The target was the damage-inducible protein CinA from Alphaproteobacteria. Its site was a mostly helical surface bordered by loops, and the binder was a nanobody (VHH).

Target sequence: MQKSDPLSQPDIADRAKSVLEKLCARDIHIATAESCTGGLVAALLTDIEGCSHAFERGFVSYTDQSKHQLLGVDRALLDACGAVSRPVAIAMAEGVMARSGAQIAVSTTGFAGPGRPEDEEGLVHFALAREGCNTVHRAESFGAIGRDAIRQRCLETILDMLEESLT

Starting nanobody: QLQLQESGPGLVKPSETLSLTCTVSGGSIDLDYDSWGWIRQPPGKGLEWIGHIYAGEITKYNPSLENRVTISVDTSKNQFSLKLSSVTAADTAVYYCARFRLANPKVLHRGQGTLVTVSS

Here is the predicted structure of the unmutated complex.
């Protein structure tokens, strides 16, 4: 039975493979800092035969405390801006890069499903940090389209950002 | 290309307030992307981080200086500033304004520096 599993989409797998081949060819390692995607970015990047060694490490940081302890995101920043925000996404990516052997790091933080009434379901912030470059940020409002669909769109957005960084 | 330039008096009397301004050109101050702040180097010593300002206008200061330091930003002038109160001869140093990553203390850009002497 085929389902809308984000990892089982052929387009996603082909794009991830192409990205990993470019990373391997350039001797670039990648690391991830994930919240709402729950480890799916890391899973995508490690599910590709032949080139998955470009993936260096991944952190899943589902709480403010873990973002602070694992990634060095300032508690004051989390308190002032919230975990689902531009500066926190940027700090997560930069924190992972500083705490890894990777030259590129990506981050996801957002609302992948229904939450509190004030939470915008489908709002996700993304960042890509790269040695020698300014950190890049994106925000997407995917809407209340369900957790699997939101996570699928997150994987697509991360691949978009990686492809742009590698051109 | 982004450039940072310090300005302010080079001589300050003990017990007074040291006041410096950093003018940013070739780019804009964006507190959500970076932090902006100050470091100094006293004569014959290493670099000492003073503090910075970032998203939400949150400030973070070196604990040894925090009760005397104020950092502020004026985005309309593309400038940020340092005030260090109650200075003594120990505050004599070359002062640099700098741009930092948010969660990595790495300096991305630094000004040329300006010597401030505290002299009685």

Numbering is sequential along each chain, with no antibody scheme. All structures and changes in binding were predicted, not measured.

At the start, the nanobody's CDR1 lay against target R86, P87 and I90, CDR2 against the stretch from D74 to A80, and CDR3 around E94. Swaps always refer to the binder.

The first design modeled A103N in CDR3, and it appeared to enhance binding. Alanine had only packed against target A91. Asparagine kept that contact, hydrogen-bonded to the backbone of target L71 and A91, and bonded to target E94 through its own backbone. These bonds presumably outweighed the lost contact between binder I58 and target A80. The swap was carried forward.

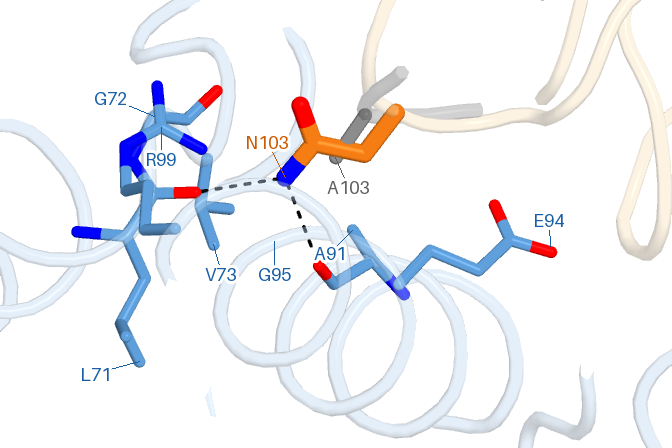
A103N, with the old side chain gray, the new one orange, and target residues including L71, A91 and E94 blue. Dashes in these pictures mark polar contacts in a single prediction; the text follows the consensus of the predictions, so the two can differ.

As a result of N104S, much predicted affinity was lost. Binder N104 had rested on target A98, and serine may be too short to do so. The variant could not be placed reliably on the target, and it was dropped.

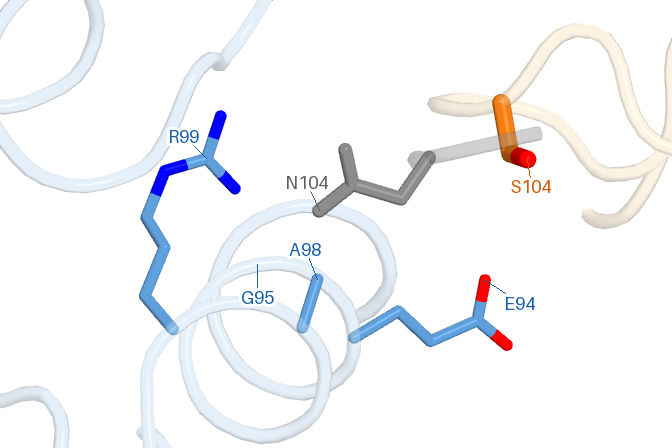
N104S beside target E94, G95, A98 and R99.

Computed for L102I: essentially unaltered binding. This CDR3 residue still touched target P87 and kept its backbone hydrogen bond to E94, while trading contact with I90 for A91. The exchange of one hydrophobic contact for another looked even, and leucine stayed.

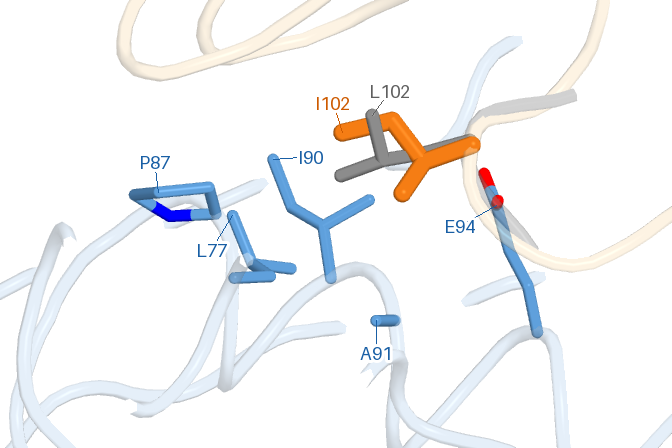
L102I among target P87, I90, A91 and E94.

In the model, Y33F/N104L seemed to bind less strongly than the best design so far. Phenylalanine retained tyrosine's packing against target R86, I90 and H137, and leucine still met target A98. However, binder R101 lost its hydrogen bond to the backbone of target R130. The cost may therefore have been indirect, and could not be assigned to either swap. Neither was kept.

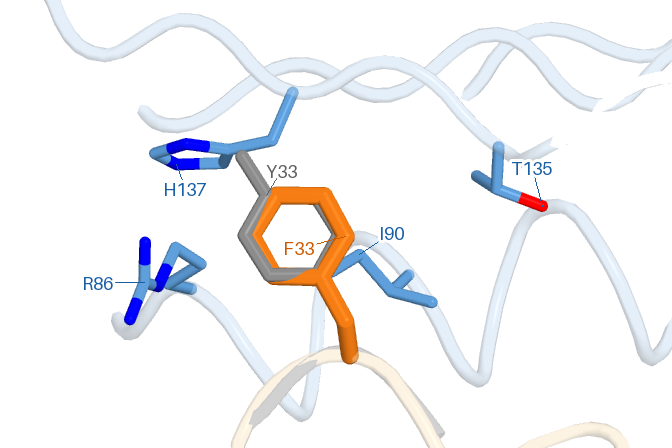
Y33F with target R86, I90, T135 and H137.

For R101F/L102I, the interface was predicted to bind worse. Binder R101 had formed a salt bridge with target E94 and hydrogen bonds to T135 and the backbone of R130 and C133. Phenylalanine retained only the packing against E94. Binder I102 added contact with target A91, while binder Y54 stopped packing against D74. Since L102I alone had been neutral in this background, losing arginine's charge and hydrogen-bond donors was the likely cause. The pair was discarded.

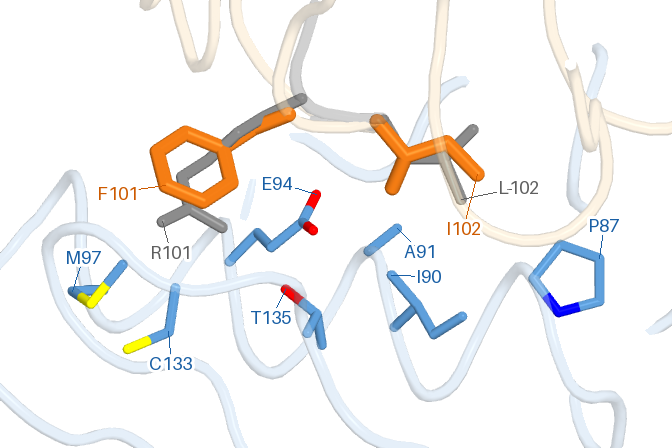
R101F/L102I near target P87, I90, E94, C133 and T135.

R101N/N103H probably impaired binding severely, as the prediction yielded no dependable complex. Asparagine lacks the reach and charge that binder R101 offered target E94, and histidine may fit poorly where N103 met the target backbone. Either could have been responsible, and both were set aside.

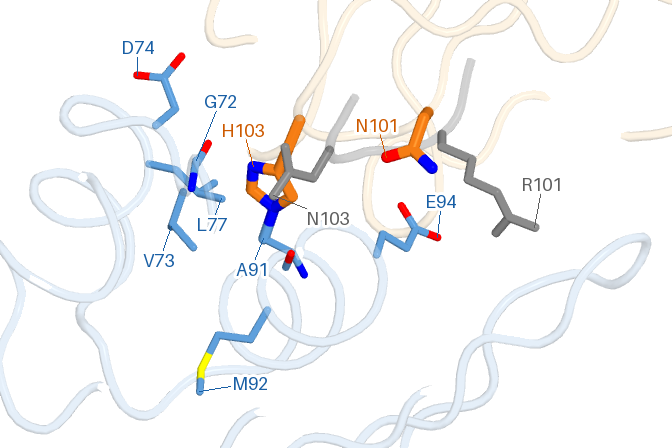
R101N/N103H with target V73, D74, A91 and E94.

Modeled next was D30Y/N103K, which appeared to weaken binding greatly and was not retained. Tyrosine removed the charge that paired binder D30 with target R86, while lysine replaced the compact amide bonded to the backbone of target L71 and A91. No reliable arrangement emerged, and the two effects could not be separated.

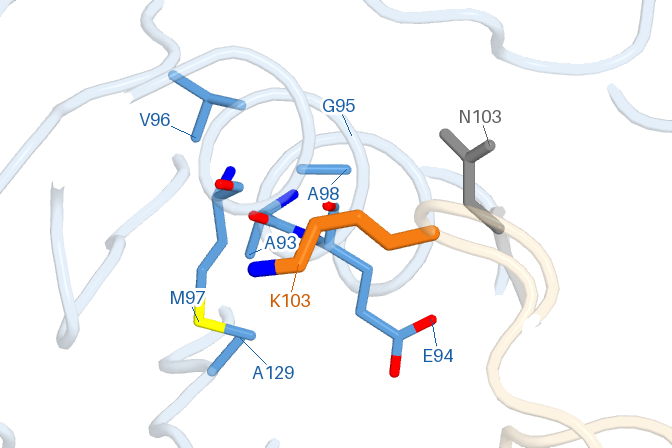
N103K laid onto the earlier design's pose, near target E94, G95 and A98.

With A55F/I58Y in CDR2, a large share of the expected affinity was lost. Binder A55 had touched target P87, and I58 had lain against A76 and L77. Two aromatic rings may have crowded these helices, though the modeled complex was too uncertain to show it. The smaller residues stayed.

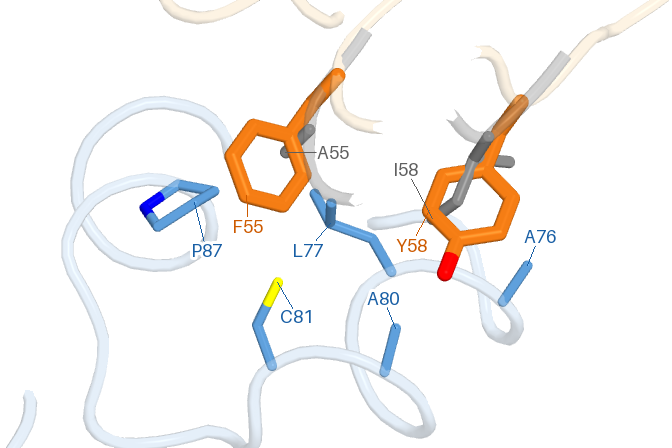
A55F/I58Y facing target A76, L77, A80 and P87.

Computed for Y54W/R101K: much weaker binding, with no convincing fit to the target. Binder Y54 in CDR2 had hydrogen-bonded to target D74 and lain against D74 and L77, and tryptophan is bulkier and lacks the hydroxyl. Lysine kept the charge that binder R101 offered target E94, but may have been unable to match arginine's spread of hydrogen bonds to target T135 and the backbone of R130 and C133. Neither swap could be singled out, and neither was carried forward.

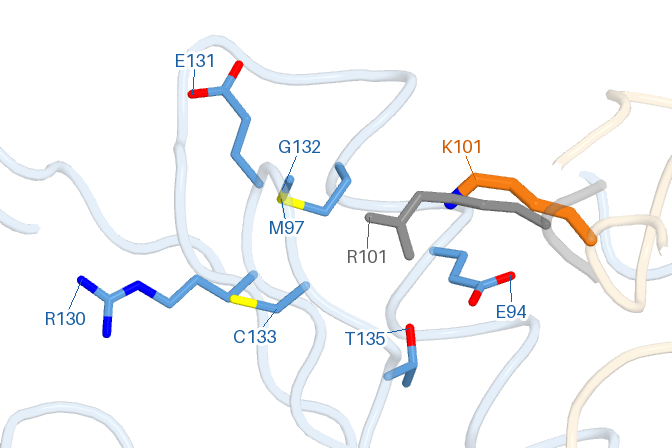
R101K among target E94, R130, C133 and T135.

The calculation for I58E gave far weaker binding and no trustworthy placement. Isoleucine had covered target A76 and L77, whose nonpolar side chains would offer a carboxylate little compensation for shedding water. That mismatch plausibly explained the result, and I58 remained.

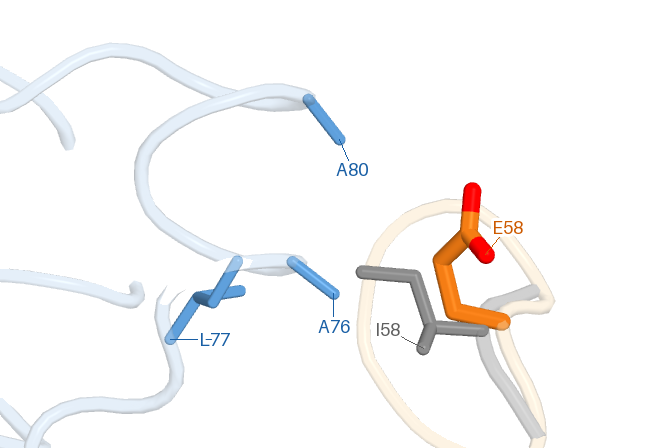
I58E superimposed on the earlier design's pose, beside target A76, L77 and A80.

The N103D variant seemed, by prediction, to bind far less strongly than the best design so far, and its position was unresolved. Aspartate has nearly the shape of asparagine, but its charged side chain cannot donate hydrogen bonds to backbone carbonyls such as those of target L71 and A91. It might also repel target E94. Asparagine was kept.

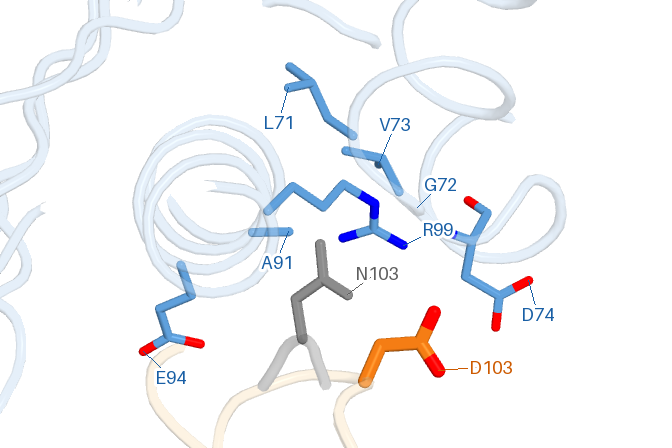
N103D overlaid on the earlier design's pose, with target L71, D74, A91 and E94.

For D32Y in CDR1, the modeled interface bound better. Aspartate had made a salt bridge with target R86 and touched P87. Tyrosine gave up the bridge and packed against both C81 and P87, while binder A55 lost contact with P87. The ring's packing was perhaps worth more than the charge pair, particularly with binder D30 still engaging R86. A103N/D32Y became the best design so far.

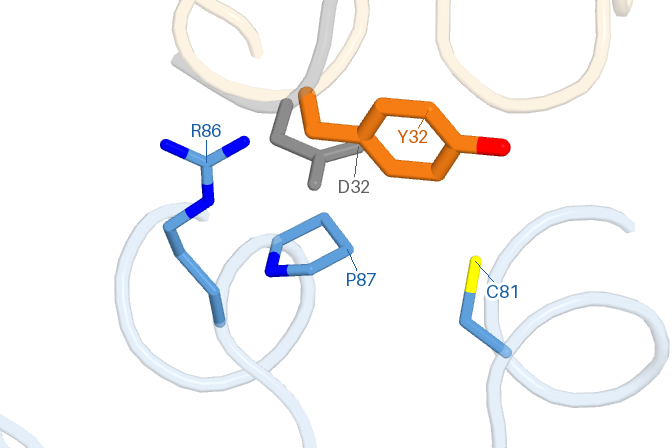
D32Y next to target C81, R86 and P87.

When L102I was tried in this new background, predicted affinity fell sharply. Isoleucine touched target I90 and A91 but lost both the P87 contact and the backbone hydrogen bond to E94. A contact gained between binder I58 and target L77 did not make up for it. With binder Y32 now against P87, the loop may have had less room to accommodate a side chain branched near the backbone. The once-neutral swap was rejected.

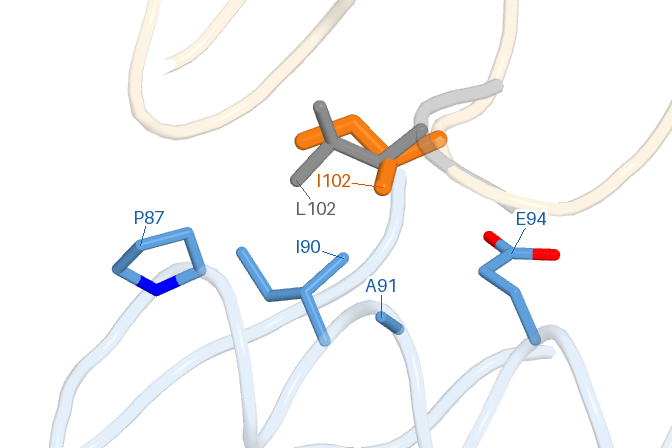
L102I with target P87, I90, A91 and E94.

Y33E probably made little difference to binding, according to the model. Tyrosine had packed against target R86, I90 and H137, whereas glutamate touched only I90 and formed no salt bridge with R86. The contacts did not explain why this loss was tolerated. The best design so far was unchanged.

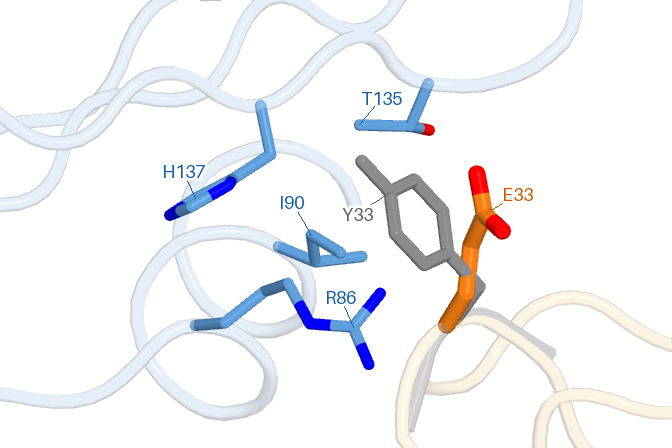
Y33E near target R86, I90, T135 and H137.

Y33E/N104T was then modeled, and it appeared to impair binding heavily, leaving no credible docked structure. Because Y33E alone had been neutral, suspicion fell on N104T or on the combination. Threonine is shorter than asparagine and branches earlier, so it may have sat poorly against target A98. The pair was dropped.

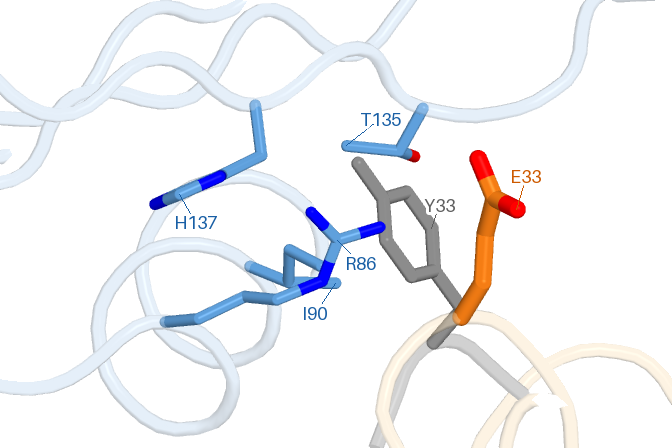
The Y33E swap of this pair, with target R86, I90 and H137.

As a result of L102I/N104T, computed affinity dropped steeply, and the nanobody had no well-defined position. The swaps altered the CDR3 residues that met target P87, I90, E94 and A98. L102I alone had already been very costly in this background, so threonine's share was unclear. Neither was adopted.

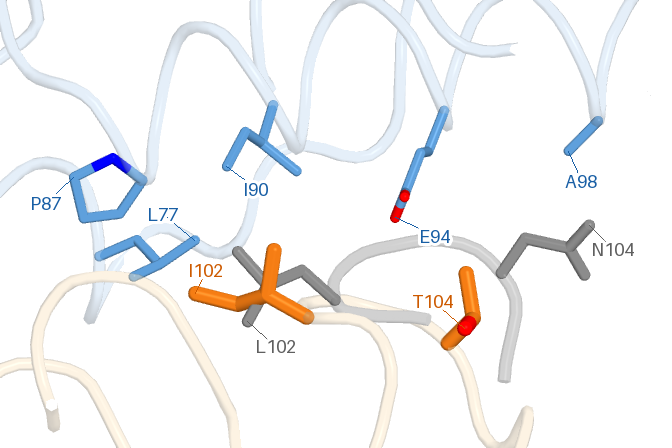
L102I/N104T alongside target P87, I90, E94 and A98.

Computed for Y33E/G56V: tighter binding. Binder E33 again kept only the contact with target I90. In CDR2, G56 had made no steady contact, and valine now packed against target A80. As Y33E alone had changed little, this added hydrophobic contact was the likely source of the gain, although G56V was never tried alone. Both swaps were kept.

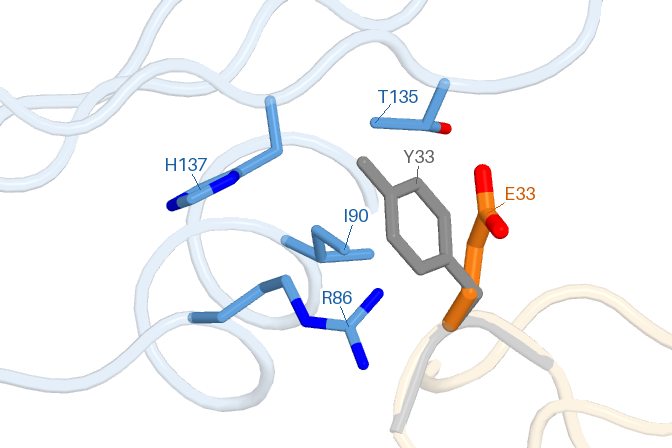
Y33E shown against target R86, I90, T135 and H137.

The best design overall was D32Y/Y33E/G56V/A103N. It was predicted to bind far better than the starting nanobody, with a confidently modeled interface.

Final nanobody: QLQLQESGPGLVKPSETLSLTCTVSGGSIDLYEDSWGWIRQPPGKGLEWIGHIYAVEITKYNPSLENRVTISVDTSKNQFSLKLSSVTAADTAVYYCARFRLNNPKVLHRGQGTLVTVSS

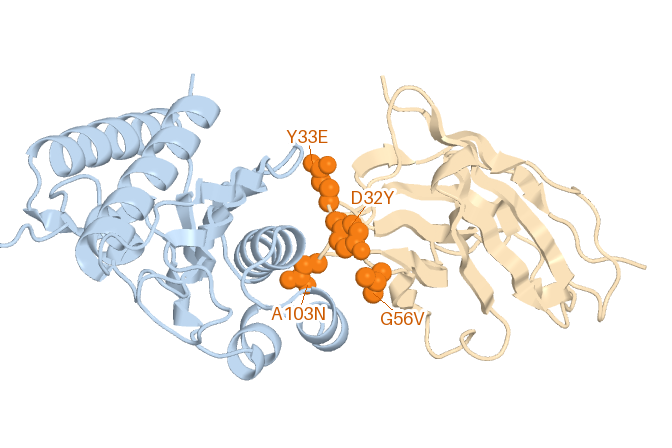
The whole final complex, with the target pale blue, the binder pale orange, and the side chains changed by D32Y/Y33E/G56V/A103N as orange spheres.

The predictions favored a binder with CDR3 anchored around target E94. That meant arginine at 101 for the salt bridge and nearby hydrogen bonds, leucine at 102 against target P87 and I90, a neutral amide at 103 for the backbone of target L71 and A91, and asparagine at 104 over target A98. Around this core they favored nonpolar packing: an aromatic ring at binder 32 on target C81 and P87, valine at 56 on A80, and isoleucine at 58 on A76 and L77. Binder D30 remained paired with target R86, and binder Y54 and K60 with target D74, though none was tested alone. Binder position 33 accepted either tyrosine or glutamate.

The predictions disfavored negative charge at binder 58 or 103, serine at 104, and isoleucine at 102 once Y32 was present. Every pair that replaced R101 or N104 also fared worse, as did aromatic rings placed together at 55 and 58.